# Mutating a minibinder against a large polyvalent protein-associated domain

The target is a large polyvalent protein-associated domain-containing protein from the Microgenomates group. The sequence used here may represent a single domain of it.

Target sequence: MAKGKRKSKFDKARDKAHRFYFNKWRGNEKTTPAFGQKIRVTRSGWNHLINPYHKRTKVEQARRFEVLPLARKLLEEAQTFQEHRKDNFGHYFAFVGYVGGRKIKVVVRSKTFHGQKFFFSVMIVL

The site is a stretch of β-strands and adjoining loops, approached by a minibinder of 78 residues.

Starting binder sequence: SADEFKREFLRRLRRARRRLRSTVPVRVRFEPVSPRTLAAIVEAPDGRELTVFLDLESQRDARGRPDLDHVDLDEILQ

This is the structural model for those sequences.
């Protein structure tokens, strides 16, 4: 009497990340040292994180889902960003650090340099 | 030293340019931010800009050489 299909490792990682993102993190953002403001966690940021047009393998994407809680920790603890990029779509700030034994890079986006910051992406640095 | 990091940054930029066959004419400059921190600034002619803050003490591999593996230069070159 199996209720449903066996979930893949990818599906498990995505579902856990989705619960963390929307139930634990969004709406519970803390003021961050780097910006002196909360970095907002939004539906748009989730949609960007899961976007298939980035051409990642399922293994790579599952790993990004698995490190999502570490992204929160890095943003809450880091004193400053390591990269700033500007283009026609806005500003991007990258935080790089070791958290939980992993080197990760977290990108935060804003419309203007000093404006409201939004979580944009996370990746493992190889 | 700052010179060590500048050389490594430029080496990675040249390699990325060759790999991508990029013709984007970026301008690169370096600014000391503090005794520990060097800013590498890459400007594209269309107004895109990348600033990388290099920590001269902590961004090193096990052998003490600059570790810039987190730096992605591909976007500014395209």
């Amino acid at each position: 009497m199996a209720k449903g299909k066996r979930k893949s490792k990818f599906d498990k990682a995505r579902d856990k990340a989705h619960r963390f993102y929307f139930n634990k993190w969004r709406g519970n953002e803390k003021t961050t040292p780097a910006f002196g403001q909360k970095i907002r966690v939004t539906r748009s940021g989730w949609n960007h994180l899961i976007n298939p047009y980035h051409k990642r393998t399922k293994v790579e994407q599952a790993r990004r889902f698995e490190v999502l809680p570490l992204a929160r920790k890095l943003l809450e603890e880091a004193q400053t960003f390591q990269e700033h990029r500007k283009d026609n779509f806005g500003h991007y700030f990258a935080f790089v650090g070791y958290v939980g034994g992993r080197k990760i890079k977290v990108v935060v986006r804003s419309k203007t340099f000093h404006g409201q910051k939004f979580f944009f992406s996370v990746m493992i640095v190889l | 030293s700052a010179d060590e990091f500048k050389r490594e940054f430029l080496r990675r930029l040249r390699r990325a340019r060759r790999r991508l066959r990029s013709t984007v004419p970026v301008r690169v400059r370096f600014e000391p931010v503090s005794p520990r921190t060097l800013a590498a600034i890459v400007e594209a002619p269309d107004g895109r800009e990348l600033t990388v803050f290099l920590d001269l003490e902590s961004q090193r591999d096990a052998r003490g050489r600059p570790d810039l593996d987190h730096v992605d230069l591909d976007e500014i070159l395209q």

On the target, Q82 through D87, V96, K103 and K105 lie in strands, while F81, N88, V125 and L126 lie in loops. The binder lays its third strand alongside this site, with its E49, T51 and F53 forming backbone hydrogen bonds to target K86, H84 and Q82, respectively. A binder loop and the second helix supply further contacts.

Every structure and binding effect described here is a computational prediction, not a measurement. Each variant is built from, and compared with, the best design so far, called the baseline.

## 1. R48→M/L50→R

Both mutations fall in the binder's third strand, where R48 rests against target D87 and L50 grazes target E83, H84 and R85. With R48→M/L50→R, the binder is predicted to bind the target far less avidly.

No reliable binding arrangement emerges. Removing a positive charge beside target D87 could hurt, as could adding one near target R85, but the two effects cannot be separated. The starting design remains the baseline.

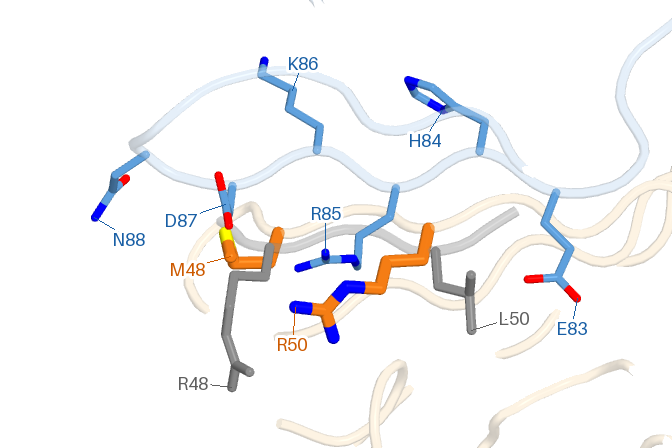
R48→M/L50→R beside target E83 through N88, with old side chains in gray, new ones in orange and target residues in blue. Dashes in these pictures mark polar contacts in a single prediction; the text goes by what most predictions agree on, which may be fewer bonds.

## 2. D67→Y

D67, in a binder loop, forms a salt bridge with target K103. The D67→Y variant is expected to bind much less strongly.

Tyrosine only brushes the lysine. Its large, neutral ring cannot replace a carboxylate as a charge partner, which probably explains the loss. Aspartate stays.

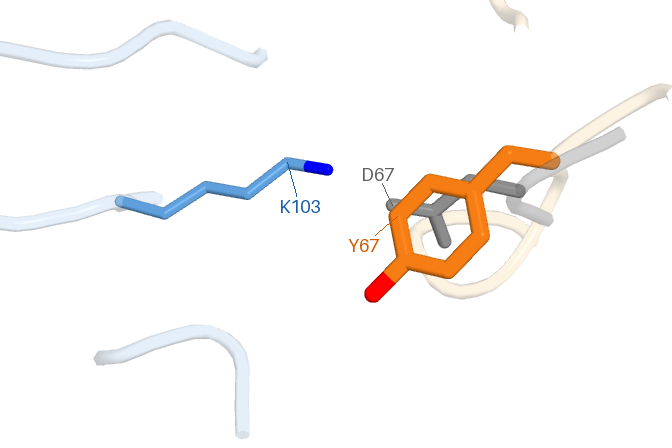
D67→Y beside target K103.

## 3. T51→S

Binder T51 sits midway along the paired strand, hydrogen bonded backbone to backbone with target H84. When T51→S is introduced, the modelled complex is about as tight as before.

Serine keeps the same bond. Because the contact belongs to the main chain, threonine's extra methyl group appears to matter little. With no clear gain, the baseline keeps T51.

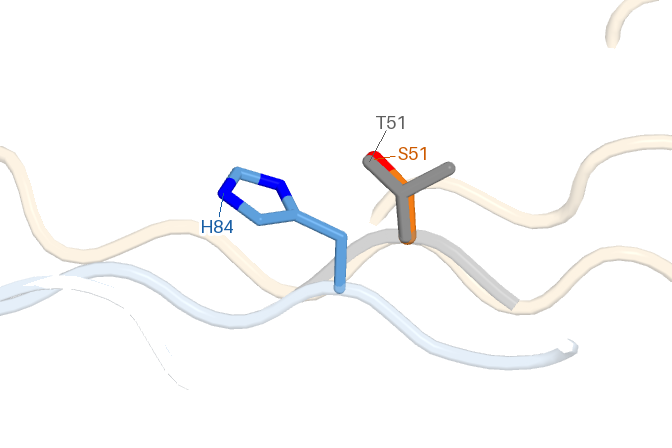
T51→S next to target H84.

## 4. V52→I

The next residue of the binder's strand, V52, lies against target E83. The V52→I variant shows reduced predicted binding.

Isoleucine meets the same glutamate, so the contacts do not explain the decline. Both side chains are β-branched and suit a strand, but the larger may fit less comfortably here. Valine is retained.

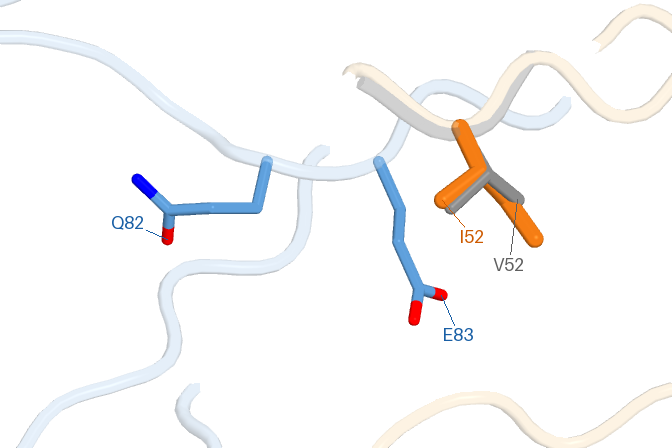
V52→I with target Q82 and E83.

## 5. L50→N

Binder L50, which makes only glancing contact with target E83, H84 and R85, now changes alone. When it comes to L50→N, predicted binding gets much worse.

Asparagine settles against target R85, yet that contact does not compensate. A plausible reading is that leucine's hydrophobic bulk supports the binder's strand, whereas asparagine is polar and generally a poorer strand former. Leucine stays.

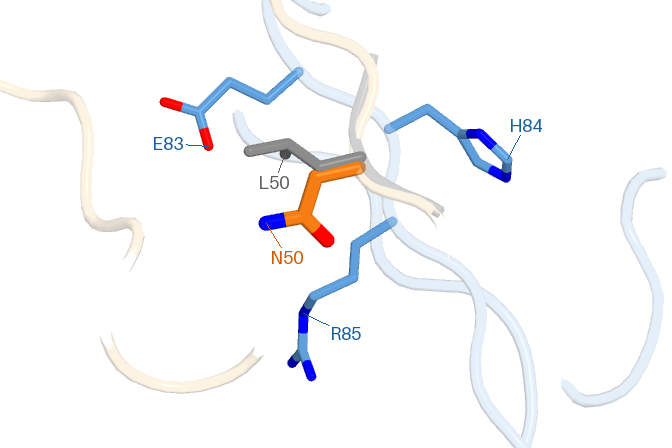
L50→N alongside target E83, H84 and R85.

## 6. F53→T

In the binder's third strand, F53 presses against target F81 and Q82 and shares a backbone hydrogen bond with the latter. With F53→T, the binder is expected to hold the target less avidly.

Threonine preserves the hydrogen bond but loses the packing. Although it suits a strand, it is probably too short to cover the surface reached by an aromatic ring. The baseline keeps phenylalanine.

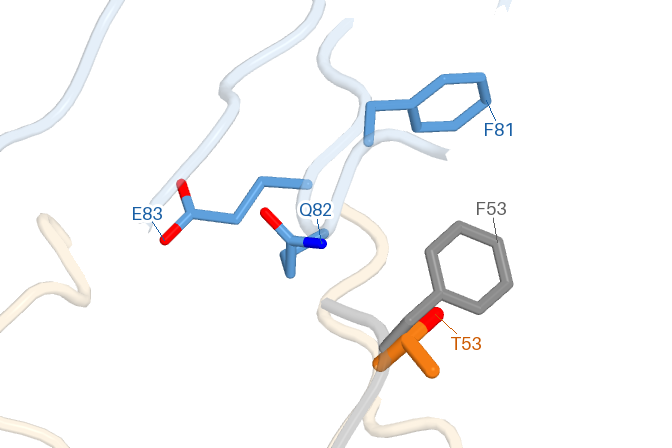
F53→T near target F81, Q82 and E83.

## 7. L73→F

L73 belongs to the binder's second helix and has no persistent contact with the target. The L73→F variant is predicted to bind more strongly.

Phenylalanine makes no lasting target contact either, so direct interactions do not account for the gain. The larger side chain might improve packing within the binder and steady nearby interface residues. L73→F enters the baseline.

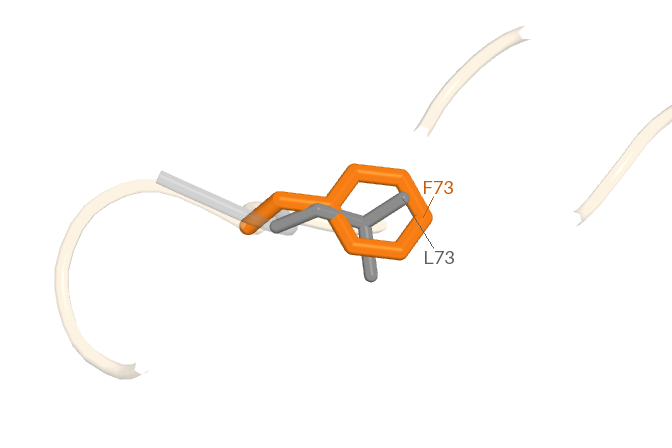
L73→F, with no target residue close enough to be drawn.

## 8. D72→S

The neighboring binder residue, D72, sits in a loop and lightly touches target E83 and K105. When D72→S is introduced, the modelled complex is tighter.

Serine only skims target K105, and binder E75 loses its salt bridge to target R85, so no added bond explains the result. The likely benefit is the removal of a negative charge near target E83, while the position stays small and polar. The baseline now carries D72→S/L73→F.

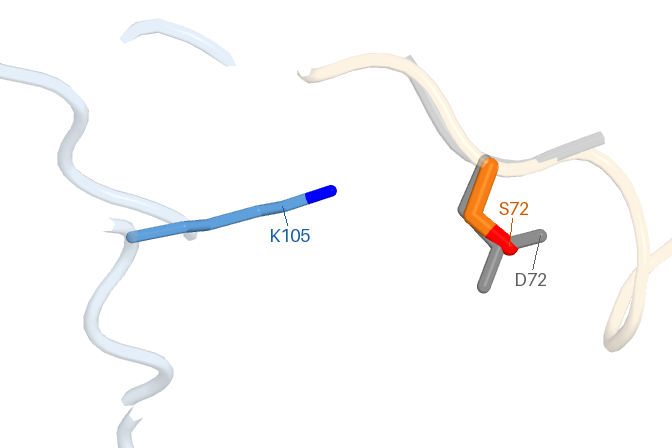
D72→S beside target K105.

## 9. E49→R/D67→F

Binder E49 lies against target K86 and pairs with its backbone, while binder D67 holds the salt bridge to target K103. The E49→R/D67→F variant shows greatly reduced binding in the prediction.

The binder can no longer be placed with confidence. Both mutations remove an acid beside a target lysine, and arginine may add repulsion. The earlier tyrosine variant suggests that losing D67 could be enough, leaving the effect of E49→R uncertain. Neither mutation is kept.

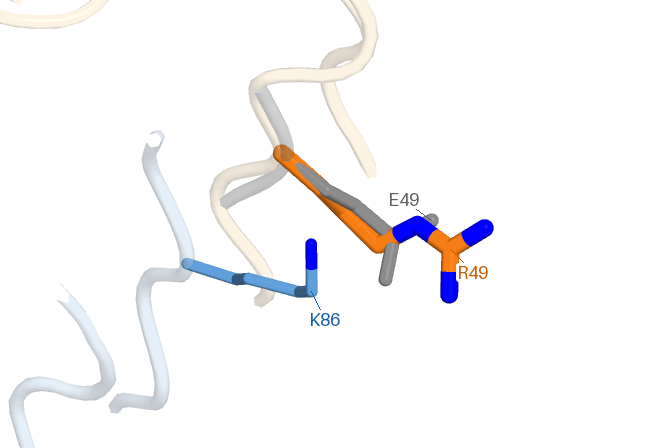
E49→R next to target K86.

## 10. Q78→R

Q78 is the binder's C-terminal residue and makes no sustained contact with the target. As for Q78→R, predicted binding stays about where it was.

Arginine likewise finds no regular partner, consistent with a chain end that contributes little directly to the interface. The baseline is unchanged.

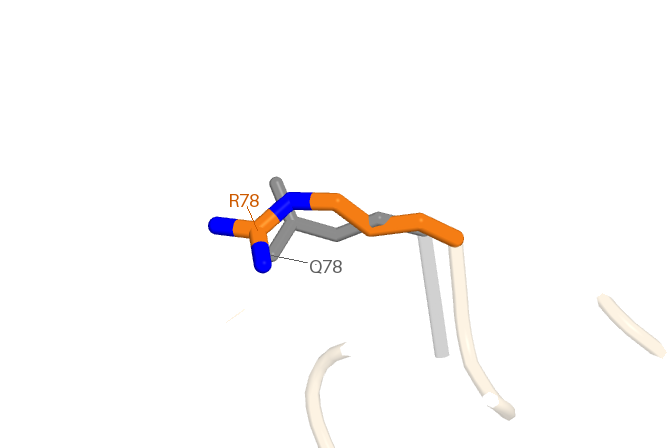
Q78→R, with no target residue near enough to appear.

## 11. F53→L/E75→Y

Binder F53 covers target F81 and Q82, and E75, in the binder's second helix, leans on target R85. With F53→L/E75→Y, the binder is predicted to engage the target far less avidly.

The chains adopt no dependable arrangement. Leucine lacks the aromatic ring whose loss seemed costly in F53→T, and tyrosine removes a negative charge beside an arginine. Either or both could be responsible, and the pair is set aside.

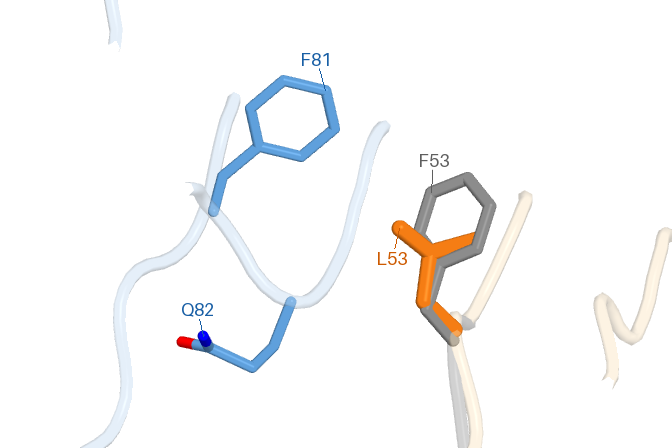
F53→L with target F81 and Q82.

## 12. H70→F

In the binder's loop, H70 nestles against target V96 and V125, and its backbone hydrogen bonds to target K105. The H70→F variant is expected to bind about as strongly as the baseline.

Phenylalanine keeps the backbone bond and the contact with target V96, but not that with V125. Binder S72 gains a backbone hydrogen bond to target E83 and a hydrogen bond to target K105, while binder L50 replaces V52 against target E83. These gains and losses may roughly cancel, and the baseline stands.

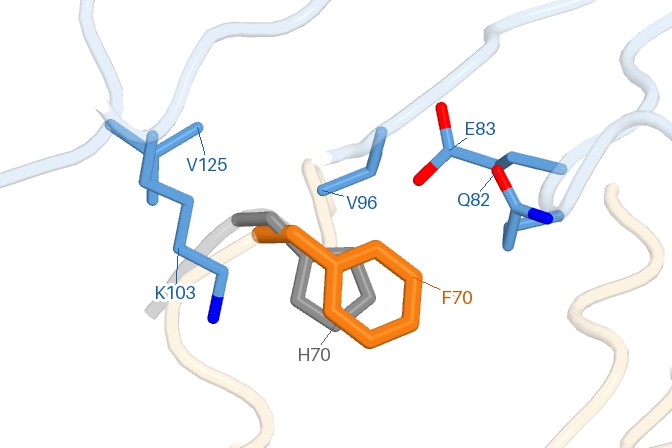
H70→F among target Q82, E83, V96, K103 and V125.

## 13. R48→I/V52→R

These residues of the binder's strand both meet acids: R48 touches target D87, and V52 touches target E83. When R48→I/V52→R is introduced, the computed complex is far weaker.

No well-defined placement remains. An arginine near target E83 might seem complementary, but target K105 is also nearby, and even isoleucine was unfavorable at binder position 52. Crowding is therefore plausible, although losing R48 may also contribute. Neither mutation is carried forward.

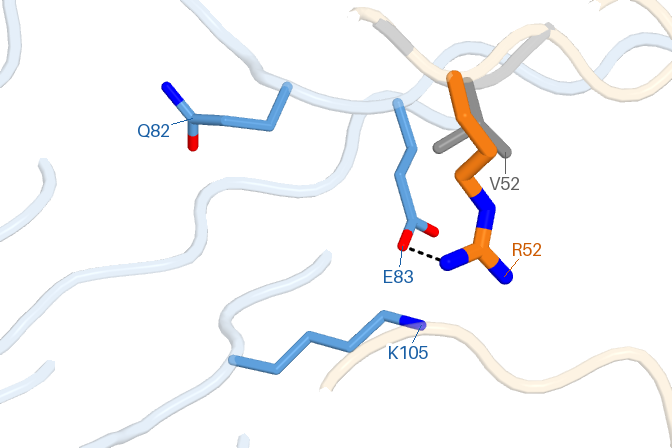
V52→R near target Q82, E83 and K105.

## 14. H70→D/S72→W

Binder H70 contacts target V96 and V125 and bonds through its backbone to target K105, which binder S72 just reaches. The H70→D/S72→W variant shows sharply reduced predicted binding.

The modelled arrangement is too uncertain to assign new contacts. Aspartate would bring charge to a hydrophobic patch, and tryptophan would demand much more room than serine. Either could disrupt the loop's fit, and both are discarded.

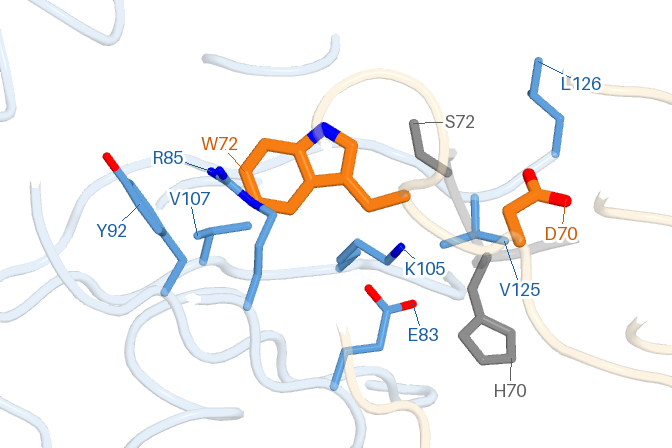
H70→D/S72→W with target E83, R85, Y92, K105, V107, V125 and L126.

## 15. E75→Q

In the current baseline, the binder's helical E75 rests against target R85 without a salt bridge. When it comes to E75→Q, computed binding stays essentially where it was.

Glutamine has a similar shape and maintains the contact, suggesting that the negative charge is dispensable in this setting. The baseline retains glutamate.

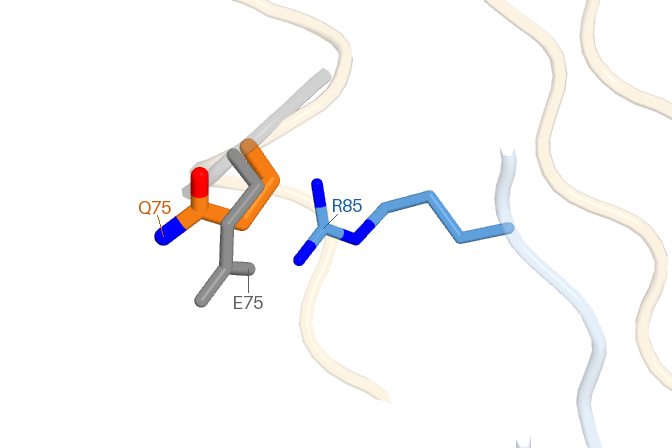
E75→Q beside target R85.

## 16. H70→F/Q78→R

This variant combines two binder mutations already tried separately. H70 lies against target V96 and V125, while Q78 has no stable target partner. With H70→F/Q78→R, the binder is predicted to bind the target more avidly.

F70 now fits against target Q82, V96 and V125 and retains the backbone bond to target K105. Binder S72 gains backbone and side-chain hydrogen bonds to target E83, against which binder L50 takes over from V52. R78 still makes no lasting target contact.

Fuller packing of the ring and a better anchored loop may explain the gain. Neither mutation helps clearly alone, however, so the credit belongs to the pair, and the contacts do not reveal arginine's role. Both join the baseline.

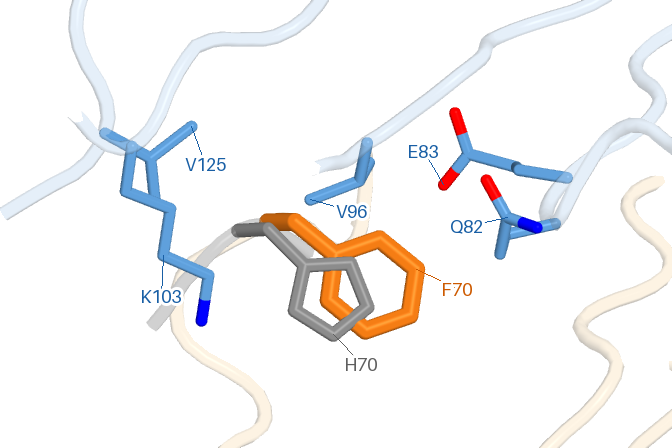
H70→F shown with target Q82, E83, V96, K103 and V125.

## 17. L50→V

In the new baseline, L50 of the binder's strand sits against target E83. The L50→V variant is expected to bind less strongly.

Valine touches both target E83 and R85, so a lost contact is not the explanation. As with asparagine, meeting R85 brings no net benefit. Valine favors strands and is hydrophobic, which suggests that leucine's particular length and shape also matter. L50 stays.

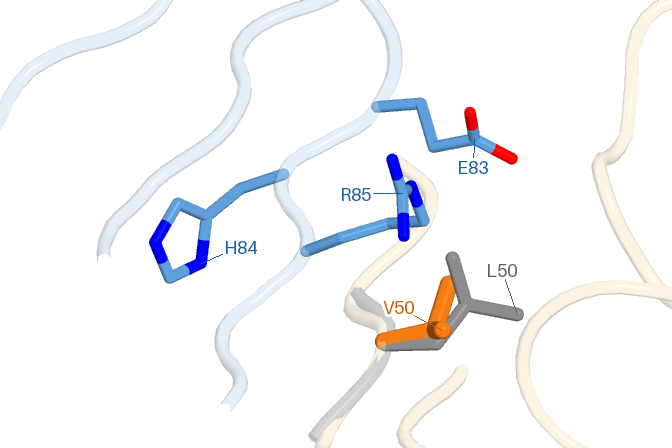
L50→V alongside target E83, H84 and R85.

## 18. R48→H/S72→V

Binder R48 contacts target D87, while binder S72 now hydrogen bonds to target E83 and K105. When R48→H/S72→V is introduced, the predicted complex is much weaker.

Histidine lies against target D87 and N88 and hydrogen bonds to N88, but valine merely grazes target E83 and K105. The salt bridge from binder E75 to target R85, present again in the baseline, also disappears. Losing serine's hydrogen bonds is a plausible cause, though the loss of arginine's charge cannot be excluded. The pair is not adopted.

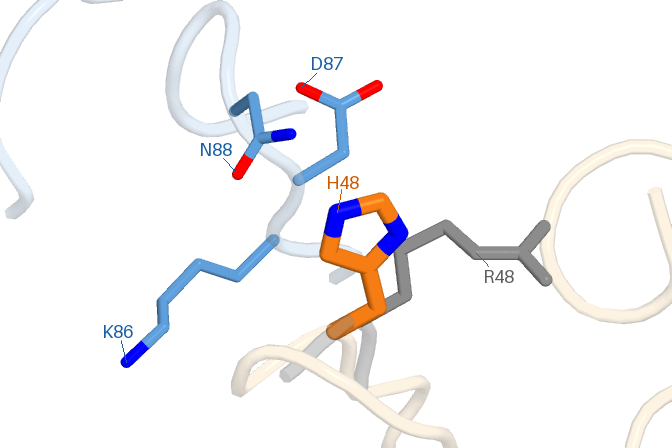
R48→H near target K86, D87 and N88.

## 19. D67→T

D67 still links the binder's loop to target K103 through a salt bridge. The D67→T variant shows greatly reduced computed binding.

Threonine scarcely reaches the lysine. Binder D69 takes over the salt bridge and contacts target V125, but binder S72 loses its side-chain hydrogen bonds to target E83 and K105, and binder E75 loses its bridge to target R85. Recruiting a substitute acid may pull the loop out of position. Aspartate is retained.

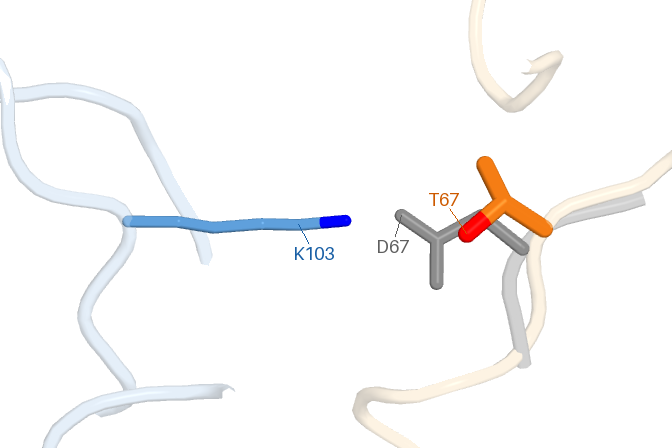
D67→T beside target K103.

## What the target wants from a binder

The best design is variant 16, which carries H70→F/D72→S/L73→F/Q78→R. It is predicted to bind far better than the starting design, and its interface is modelled with confidence.

Final binder sequence: SADEFKREFLRRLRRARRRLRSTVPVRVRFEPVSPRTLAAIVEAPDGRELTVFLDLESQRDARGRPDLDFVSFDEILR

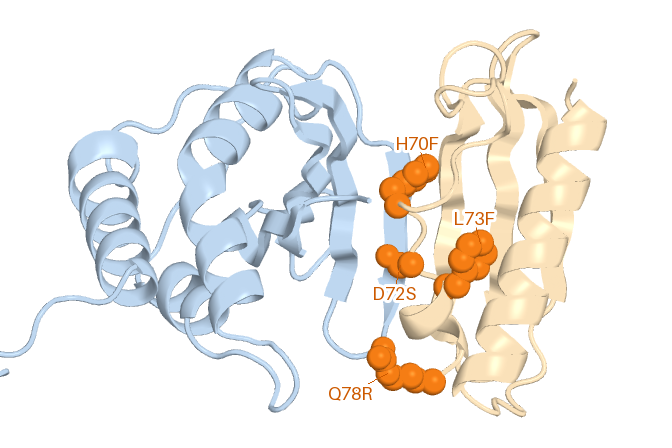
The whole final complex, with the target in pale blue, the binder in pale orange and side chains that differ from the start as orange spheres.

The predictions favor a binder strand that pairs through positions 49, 51 and 53 with the backbone of target K86, H84 and Q82. Along it, they prefer leucine at 50, compact valine at 52 and phenylalanine at 53, where the ring meets target F81 and Q82. Binder position 51 accepts threonine or serine. Binder R48 and E49 lie beside opposite charges on the target, although neither is tested alone.

In the binder's loop, the clearest preference is for aspartate at 67, facing target K103. Small, neutral serine suits position 72, where it can hydrogen bond to target E83 and K105. Phenylalanine at 70 covers target V96 and V125 and is favored when accompanied by arginine at 78. In the binder's helix, phenylalanine at 73 seems to help indirectly, while position 75 meets target R85 and tolerates glutamine in the one setting tested.

The predictions argue against removing the acid at binder position 67, shortening the side chain at 50 or making it polar, enlarging the one at 52, and giving up the ring at 53. Negative charge at 70 and hydrophobic bulk at 72 also look unfavorable, though that evidence comes only from paired mutations.